User: The target is an SH3 domain-containing protein: MRYRVIEGWTATYPTAIAVRRGDPVTLDGRRDDWEGHLWVWAQARDGCEGWIPDDCVADGQATRDFDAMELTCGAGAILEGIEQTHGWVLCRASDGRSGWVPSNTLVALSD

The starting antibody Fv, numbered sequentially along each chain, is: VH: QVQLQESGPGLVKPSQTLSLTCSFSGFSLTSYFIALGWIRQPSGKGLEWLAHIGATGRTRYNPSLKSRLTISKDTSKNQVSLKITSVTAADTAVYFCARIDSGRSAFDSWGQGTLVTVSS VL: DIQMTQSTSSLSASVGDRVTITCRASQSVYSQLNWYQQKPGKAVKLLIYWADKLQSGVPSRFSGSGSGTDYTLTISSLQQEDFATYFCQQLRDSPRTFGQGTKLEIK

In silico complex, binder last:
């Protein structure tokens, strides 16, 4: 699915929590319902912490690969959508960069 | 530098609609992690959260007041507004606008507040 | 709704004192708890977020602690500018709720 950026996005952090399916993930019980989606605070094996989608963890392990890195992009950019969850789209830019962009900044293009 | 400024009518008669506006500067309400909310404080009493609105336009309301509240935004004017219908003396309070940062899950910047009195 | 209780409404202290203000939640909040300072004529100021994280620009004499339902704000050596009202607030659940406040006064 291809998208046009209707409002530019700037990545919030230079680094982000990343997990691979099966990795141990520690939760401390914190959660947040933000923009209608449930997030849980997690610590990865390497000690990095951050919010991940609630469905990215079960029984103390990551249920799939998830990297919270965001993609900085300008209005008018055309992006390839890879995955969508919790109000965000994992996108790939034409320059090869990848990262999450909020769904409300995007409009889907018809093929 | 983040700034928030409330404005309101000062005095409102019972049964009327109270309208409040928060004008803000030093940030944009376009970040997914940022919202603006309203909190009120009756004289000599505690703080009561009323509502907030996020960058996507999604709203949250205090359930005890939801039927009377409407929060809206005008991003082109950097303003957020709150309406409270059918006011009574119980709605007399100082009304604060505050920014929510979801990363801290906190009201990290507040306005000075504006007093609204509901009186005949 | 999660009710927040600050059992002490007013507390008297002197400059240099160590002061502790308590907050109890009606159910566990998993350290999703903030502390705010309110002074007459000034904007409310965030002091502590996530129970024990110090907000940028807040003096290190302020600290937060606690878990589960019981949380504390501590001022290690009270200064003249610290006389104010202090509120806790939970972010675990909607609606966002505040304690009723603890006013810190000059002895």
């Amino acid at each position: 699915m291809r998208y046009r950026v209707i409002e530019g996005w700037t990545a919030t952090y230079p680094t982000a929590i990343a997990v691979r399916r099966g990795d141990p993930v520690t939760l401390d019980g914190r959660r947040d319902d933000w923009e209608g989606h449930l997030w849980v605070w997690a610590q990865a094996r390497d000690g990095c912490e951050g919010w991940i989608p609630d469905d990215c963890v079960a029984d103390g392990q990551a249920t799939r690969d998830f990297d919270a890195m965001e993609l900085t992009c300008g209005a008018g950019a055309i992006l390839e959508g890879i995955e969508q969850t919790h109000g965000w789209v994992l996108c790939r830019a034409s320059d090869g960069r990848s990262g999450w962009v909020p769904s409300n900044t995007l409009v889907a293009l018809s093929d | 530098q983040v700034q928030l400024q409330e404005s309101g009518p000062g005095l409102v008669k019972p049964s009327q609609t109270l309208s409040l506006t928060c004008s803000f500067s030093g940030f944009s309400l376009t970040s997914y992690f940022i919202a603006l909310g309203w909190i009120r404080q009756p004289s000599g009493k505690g703080l009561e959260w009323l509502a907030h609105i996020g960058a996507t336009g999604r709203t949250r309301y205090n359930p005890s007041l939801k039927s009377r509240l409407t929060i809206s935004k005008d991003t082109s004017k950097n303003q957020v507004s709150l309406k409270i219908t059918s006011v009574t003396a119980a709605d007399t309070a100082v009304y604060f606008c505050a920014r929510i940062d979801s990363g801290r899950s906190a009201f990290d910047s507040w306005g000075q507040g504006t007093l609204v009195t509901v009186s005949s | 709704d999660i009710q927040m209780t600050q059992s002490t409404s007013s507390l008297s202290a002197s400059v240099g004192d160590r002061v502790t203000i308590t907050c109890r939640a009606s159910q566990s909040v998993y350290s999703q708890l903030n502390w705010y300072q309110q002074k007459p004529g000034k904007a409310v100021k965030l002091l502590i977020y996530w129970a024990d994280k110090l907000q940028s620009g807040v003096p290190s004499r302020f600290s937060g602690s606690g878990s589960g339902t019981d949380y504390t704000l501590t001022i290690s050596s009270l200064q003249q500018e610290d006389f104010a009202t202090y509120f806790c607030q939970q972010l675990r659940d909607s609606p966002r709720t505040f304690g009723q406040g603890t006013k810190l006064e000059i002895k």

Reply: Every structure and outcome here is a computed prediction, with no laboratory measurement behind it.

User: What does heavy p.Ser31Tyr/p.Arg58Tyr do in the first trial?

Reply: The pair is predicted to boost binding greatly and is carried forward. Heavy Tyr31 rests against target Trp9, which serine only grazed, while heavy Tyr58 takes over arginine's packing on target Glu35 and Gly36. Heavy Tyr32 gains a hydrogen bond to target Trp88, and heavy Thr30 stops packing on target Glu7. Added aromatic surface probably helps, though this trial cannot apportion the credit.

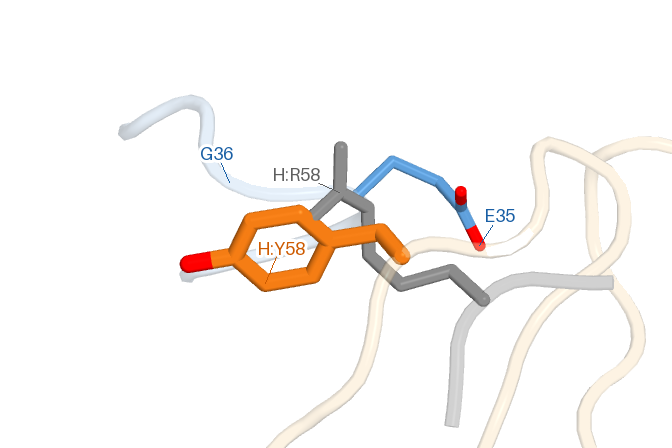
Heavy p.Arg58Tyr beside target Glu35 and Gly36, with the old side chain gray, the new one orange and target residues blue. The close-ups each come from a single predicted structure, whose polar contacts are dashed; the text follows the consensus of the predictions, so the two can differ.

User: And heavy p.Ala106Glu?

Reply: It is predicted to diminish binding, so alanine stays. Neither side chain contacts the target steadily, and heavy Ser102 even gains a hydrogen bond to target Asp32. The contacts do not explain the decline.

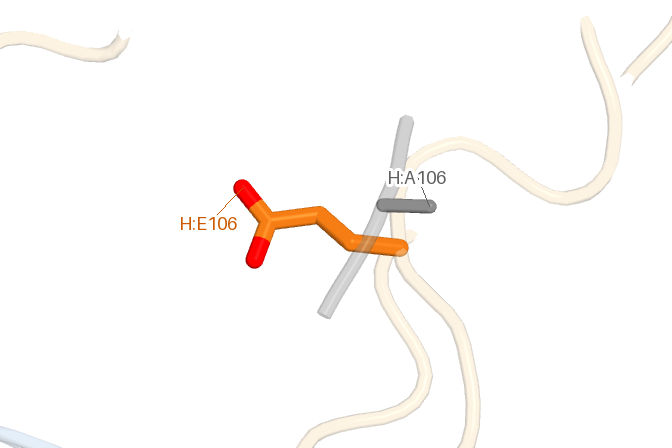
Heavy p.Ala106Glu, with no target residue near enough to draw.

User: What about heavy p.Gly57Pro/light p.Gln32Leu?

Reply: Predicted binding diminishes sharply, and the complex cannot be placed reliably. Light Gln32 lay against target Arg30 and hydrogen-bonded to the backbone of target Arg31, a bond leucine's side chain cannot make. Heavy Gly57 only brushed target Glu35, but proline could distort its loop. Either mutation may be responsible.

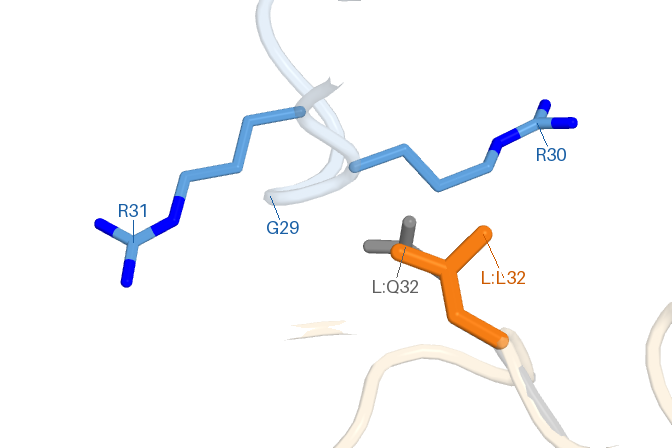
Light p.Gln32Leu, overlaid on the earlier pose, with target Gly29, Arg30 and Arg31.

User: How does heavy p.Phe33Val fare?

Reply: It is predicted to diminish binding greatly. Heavy Phe33 packed against target Trp9, Thr12 and Trp88, whereas valine only skims Trp9, Trp34 and Trp88. Neighbouring heavy Tyr32 trades its hydrogen bond to target Trp88 for bonds to the target backbone. Valine is probably too short to fill this space.

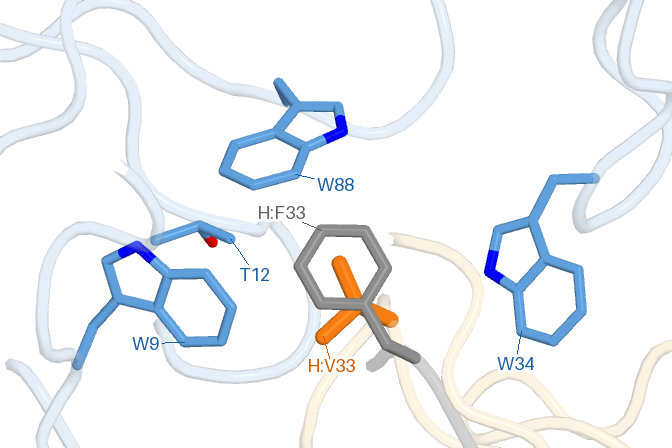
Heavy p.Phe33Val among target Trp9, Thr12, Trp34 and Trp88.

User: What happens with heavy p.Thr56His?

Reply: Binding is predicted to diminish steeply, with no dependable pose. Heavy Thr56 hydrogen-bonded to target Glu35 through both backbone and side chain, and touched target Asn104. A bulky ring probably cannot reproduce the small hydroxyl's close fit.

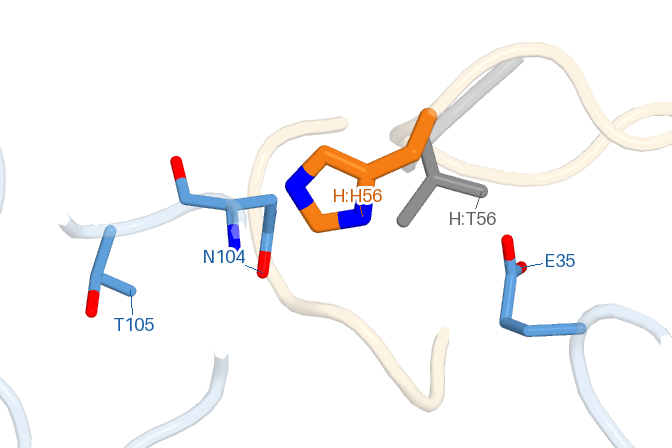
Heavy p.Thr56His, overlaid on the earlier pose, with target Glu35, Asn104 and Thr105.

User: And heavy p.Tyr32Leu?

Reply: This mutation is predicted to diminish binding greatly. Heavy Tyr32 nestled among target Trp9, Trp34, Glu35, Trp88 and Pro102. Leucine keeps the backbone hydrogen bond to Trp34, but loses the packing on Trp9 and Trp34 and the hydrogen bond to Trp88. Hydrophobicity alone seems insufficient here.

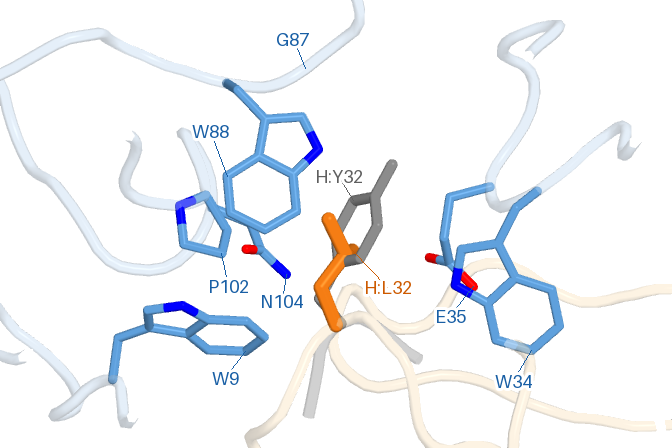
Heavy p.Tyr32Leu amid target Trp9, Trp34, Glu35, Trp88 and Pro102.

User: What comes of heavy p.Phe33Glu/light p.Tyr30Asp?

Reply: Together they are predicted to diminish binding severely, leaving the pose uncertain. Heavy Phe33 covered target Trp9, Thr12 and Trp88, and light Tyr30 lay over target Gly29 and Arg30. Both rings become carboxylates, which are costly to bury, so either could account for the loss.

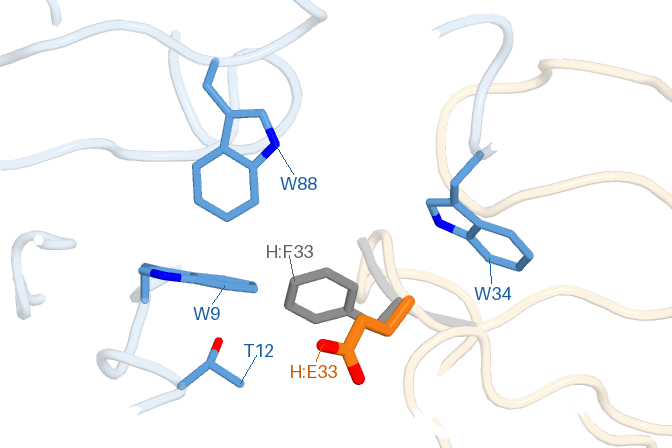
Heavy p.Phe33Glu, overlaid on the earlier pose, with target Trp9, Thr12, Trp34 and Trp88.

User: How about heavy p.Tyr32Glu?

Reply: Expected binding diminishes greatly, and no trustworthy arrangement emerges. Glutamate would put a negative charge where tyrosine met three target tryptophans and the acidic Glu35. Lost ring packing and charge repulsion are both plausible causes.

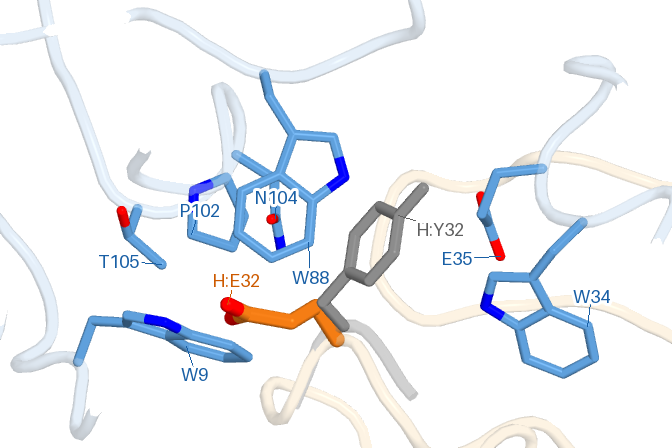
Heavy p.Tyr32Glu, overlaid on the earlier pose, with target Trp9, Trp34, Glu35 and Trp88.

User: What does heavy p.Tyr31Gly do?

Reply: It is predicted to diminish binding. Glycine hardly reaches target Trp9, where tyrosine packed, and heavy Tyr32 switches its hydrogen bond from target Trp88 to Trp39. This single mutation suggests that heavy Tyr31 contributes in its own right.

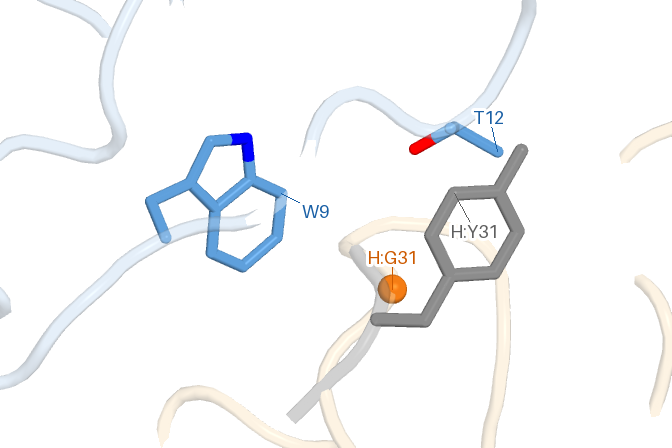
Heavy p.Tyr31Gly near target Trp9 and Thr12, with the old binder overlaid on the new pose.

User: And heavy p.Tyr32Thr/light p.Asp93Gly?

Reply: The combination is predicted to diminish binding sharply, and its placement is unreliable. It removes both the heavy Tyr32 ring from the target's tryptophan cluster and the salt bridge from light Asp93 to target Arg31. Other replacements of heavy Tyr32 are damaging alone, so the bridge's worth remains unclear.

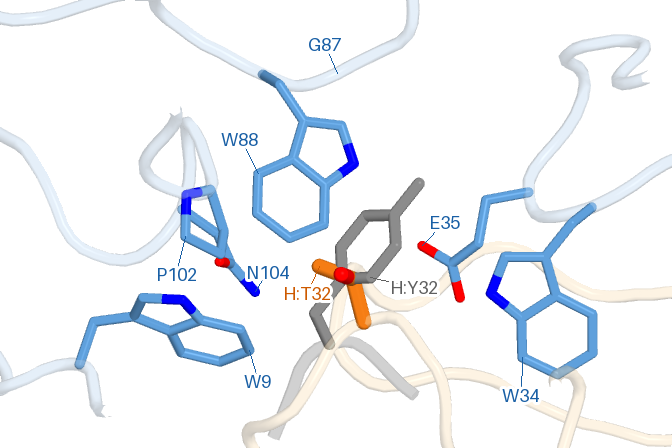
Heavy p.Tyr32Thr with target Trp9, Trp34, Glu35, Trp88 and Pro102.

User: What about light p.Arg92His?

Reply: It is predicted to boost binding and joins the best design so far. Light Arg92 hydrogen-bonded to the backbone of target Gly29, but held its positive charge close to target Arg31. Histidine, mostly neutral, gives up that bond while still resting on Arg31. Relief of repulsion probably outweighs the lost bond.

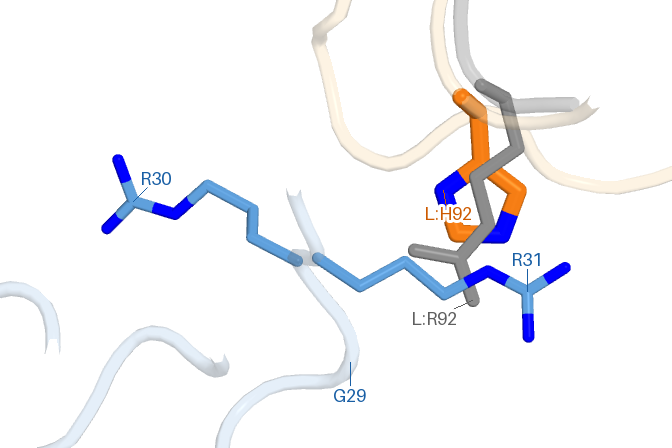
Light p.Arg92His beside target Gly29, Arg30 and Arg31.

User: How does heavy p.Phe33Leu/light p.Ser94Tyr turn out?

Reply: These mutations are predicted to boost binding, and both are kept. Light Ser94 had no stable contact, whereas tyrosine lies against target Asp33 and hydrogen-bonds to its backbone. Heavy Leu33 retains packing on target Trp9 but not Thr12 or Trp88, and heavy Tyr32 loses its hydrogen bond to Trp88. The new tyrosine may supply the gain while leucine is tolerated, but neither is tested alone.

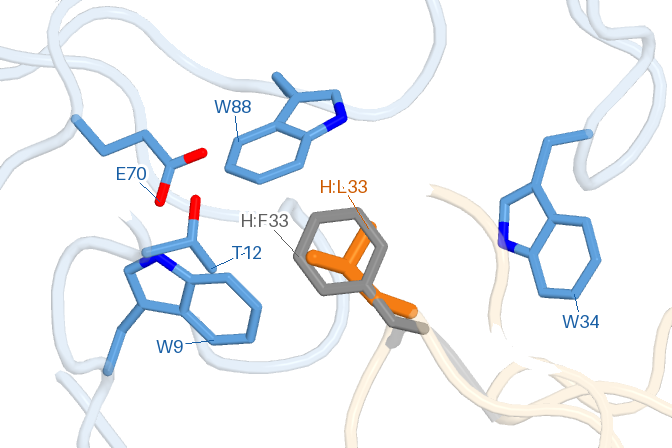
Heavy p.Phe33Leu among target Trp9, Thr12, Trp34 and Trp88.

User: What follows from heavy p.Thr30Ser/light p.His92Arg?

Reply: Against the best design so far, predicted binding diminishes greatly. Heavy Ser30 preserves threonine's hydrogen bonds to target Glu7 and Asn104. Light Arg92 regains its bond to target Gly29 but again puts like charge beside Arg31, and heavy Ala55 loses its backbone hydrogen bond to target Glu35. Repulsion is a likely contributor, though serine may share the blame.

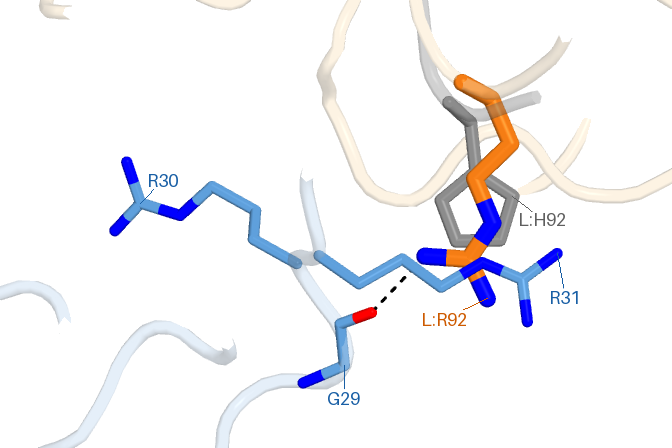
Light p.His92Arg beside target Gly29, Arg30 and Arg31.

User: And heavy p.Gly54Asn?

Reply: It is predicted to diminish binding markedly. Glycine scarcely met target Glu35, while asparagine hydrogen-bonds to it and packs on both it and Trp34. However, heavy Thr30 and Ala55 lose their bonds to target Glu7 and Glu35, respectively, and heavy Leu33 comes off target Trp9. The added side chain may push its neighbours out of position.

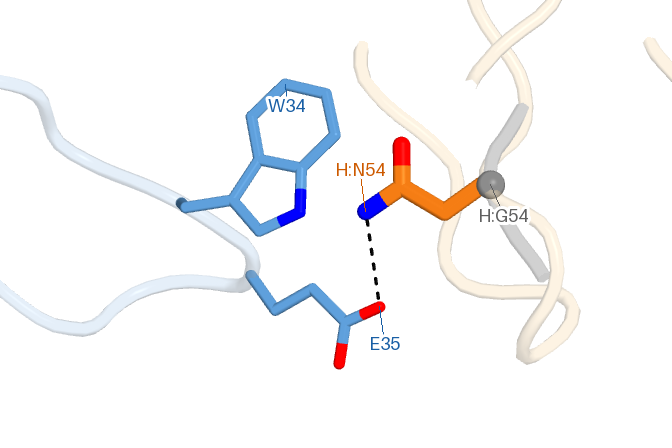
Heavy p.Gly54Asn near target Trp34 and Glu35, with the old binder overlaid on the new pose.

User: What does light p.His92Tyr do?

Reply: Binding is predicted to diminish. Both rings rest on target Arg31. Light Tyr30 gains contact with target Asp28, but light Trp50 leaves target Trp41 and heavy Ala55 loses its bond to target Glu35. Perhaps the larger ring shifts the fit, so neutrality alone is not enough.

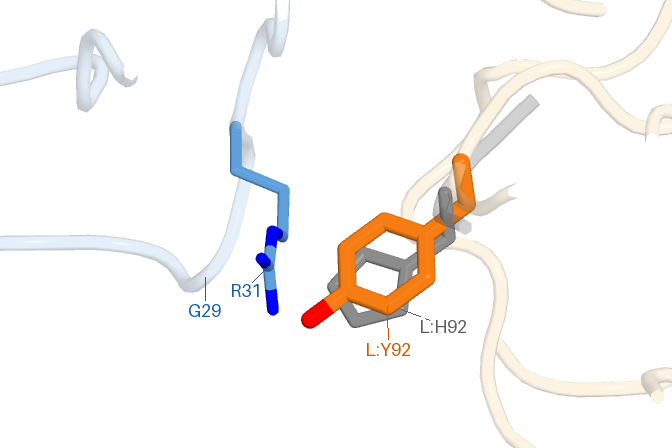
Light p.His92Tyr with target Gly29 and Arg31.

User: How about heavy p.Ser28Thr?

Reply: It is predicted to diminish binding greatly. Both residues merely graze target Glu7. Heavy Ala55 loses its backbone bond to target Glu35, while heavy Gly103 gains one to target Tyr13. These shifts do not readily explain so large an effect.

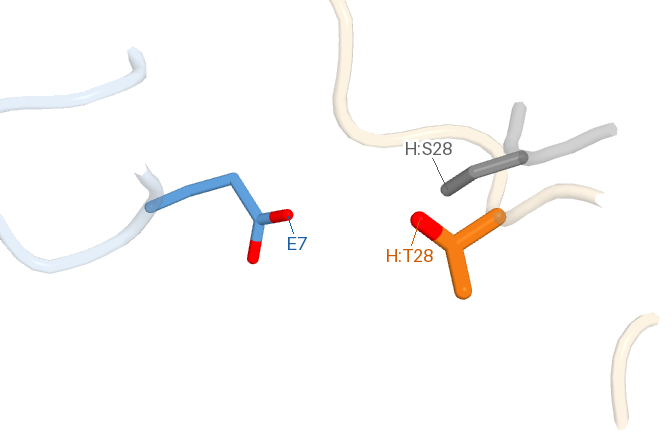
Heavy p.Ser28Thr near target Glu7.

User: And light p.Leu91Ser?

Reply: The mutation is predicted to boost binding and is carried forward. Leucine and serine alike make only glancing contact with target Arg31, so the contacts leave the gain unexplained.

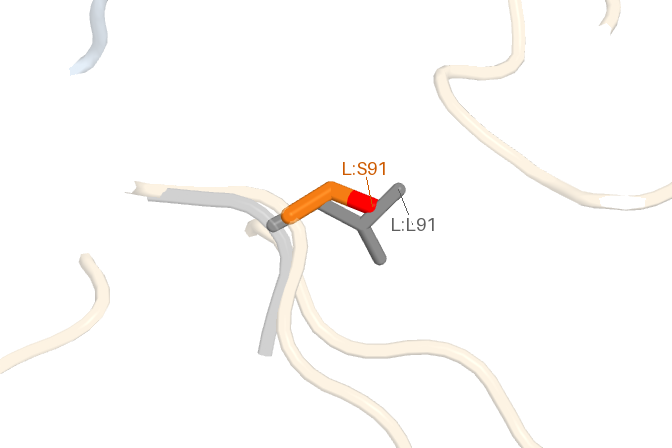
Light p.Leu91Ser, with no target residue close enough to show.

User: What happens with heavy p.Tyr31Trp/p.Ser102Tyr?

Reply: The pair is predicted to diminish binding sharply. Heavy Trp31 largely loses tyrosine's contact with target Trp9. Heavy Tyr102 keeps serine's packing on target Trp34 and adds hydrogen bonds to Trp34 and Glu35. Yet heavy Ala35 and Ile100 come away from Trp34, and heavy Tyr32 loses its backbone bond to it. Extra bulk at either position may disrupt the fit.

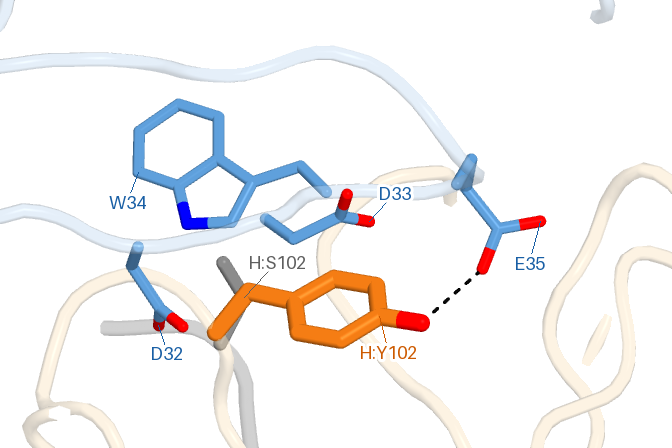
Heavy p.Ser102Tyr beside target Asp32, Asp33, Trp34 and Glu35.

User: Which design is best overall?

Reply: The one carrying heavy p.Ser31Tyr/p.Phe33Leu/p.Arg58Tyr and light p.Leu91Ser/p.Arg92His/p.Ser94Tyr. It is predicted to bind far better than the start, with a confidently modelled interface.

Its sequence is: VH: QVQLQESGPGLVKPSQTLSLTCSFSGFSLTYYLIALGWIRQPSGKGLEWLAHIGATGYTRYNPSLKSRLTISKDTSKNQVSLKITSVTAADTAVYFCARIDSGRSAFDSWGQGTLVTVSS VL: DIQMTQSTSSLSASVGDRVTITCRASQSVYSQLNWYQQKPGKAVKLLIYWADKLQSGVPSRFSGSGSGTDYTLTISSLQQEDFATYFCQQSHDYPRTFGQGTKLEIK

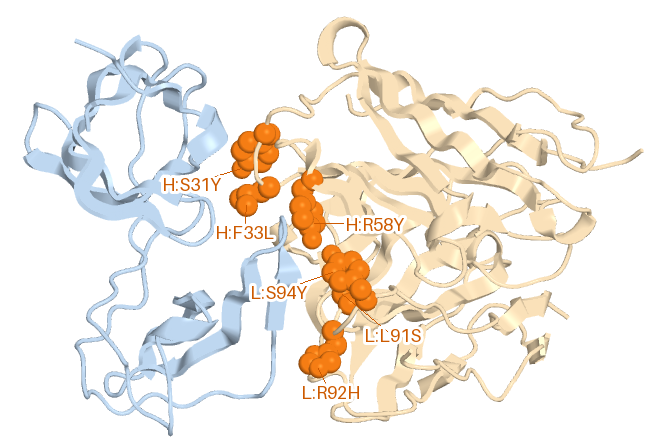
The whole final complex, with the target pale blue, the binder pale orange and side chains that differ from the start as orange spheres.

User: What does this target want from a binder?

Reply: The predictions favor close packing on its tryptophans. Heavy Tyr32 is central, reaching target Trp9, Trp34 and Trp88. Beside it they favor tyrosine at heavy 31 and leucine or phenylalanine at heavy 33, while heavy Ala35, Ile100 and Ser102 surround target Trp34. Near target Glu35, they prefer glycine at heavy 54 and a small hydrogen-bonding threonine at heavy 56, with heavy Tyr58 alongside.

Target Asp33 takes a salt bridge from heavy Arg60 and a backbone hydrogen bond from light Tyr94. Light Tyr30, Gln32 and Trp50 cover target Arg30. Near target Arg31, the predictions favor serine at light 91 and a compact, mostly neutral histidine at light 92.

They argue against replacing heavy Tyr32, putting acids among the target's tryptophans, placing positive charge beside target Arg31, and adding bulk that wins local contacts at the expense of existing ones.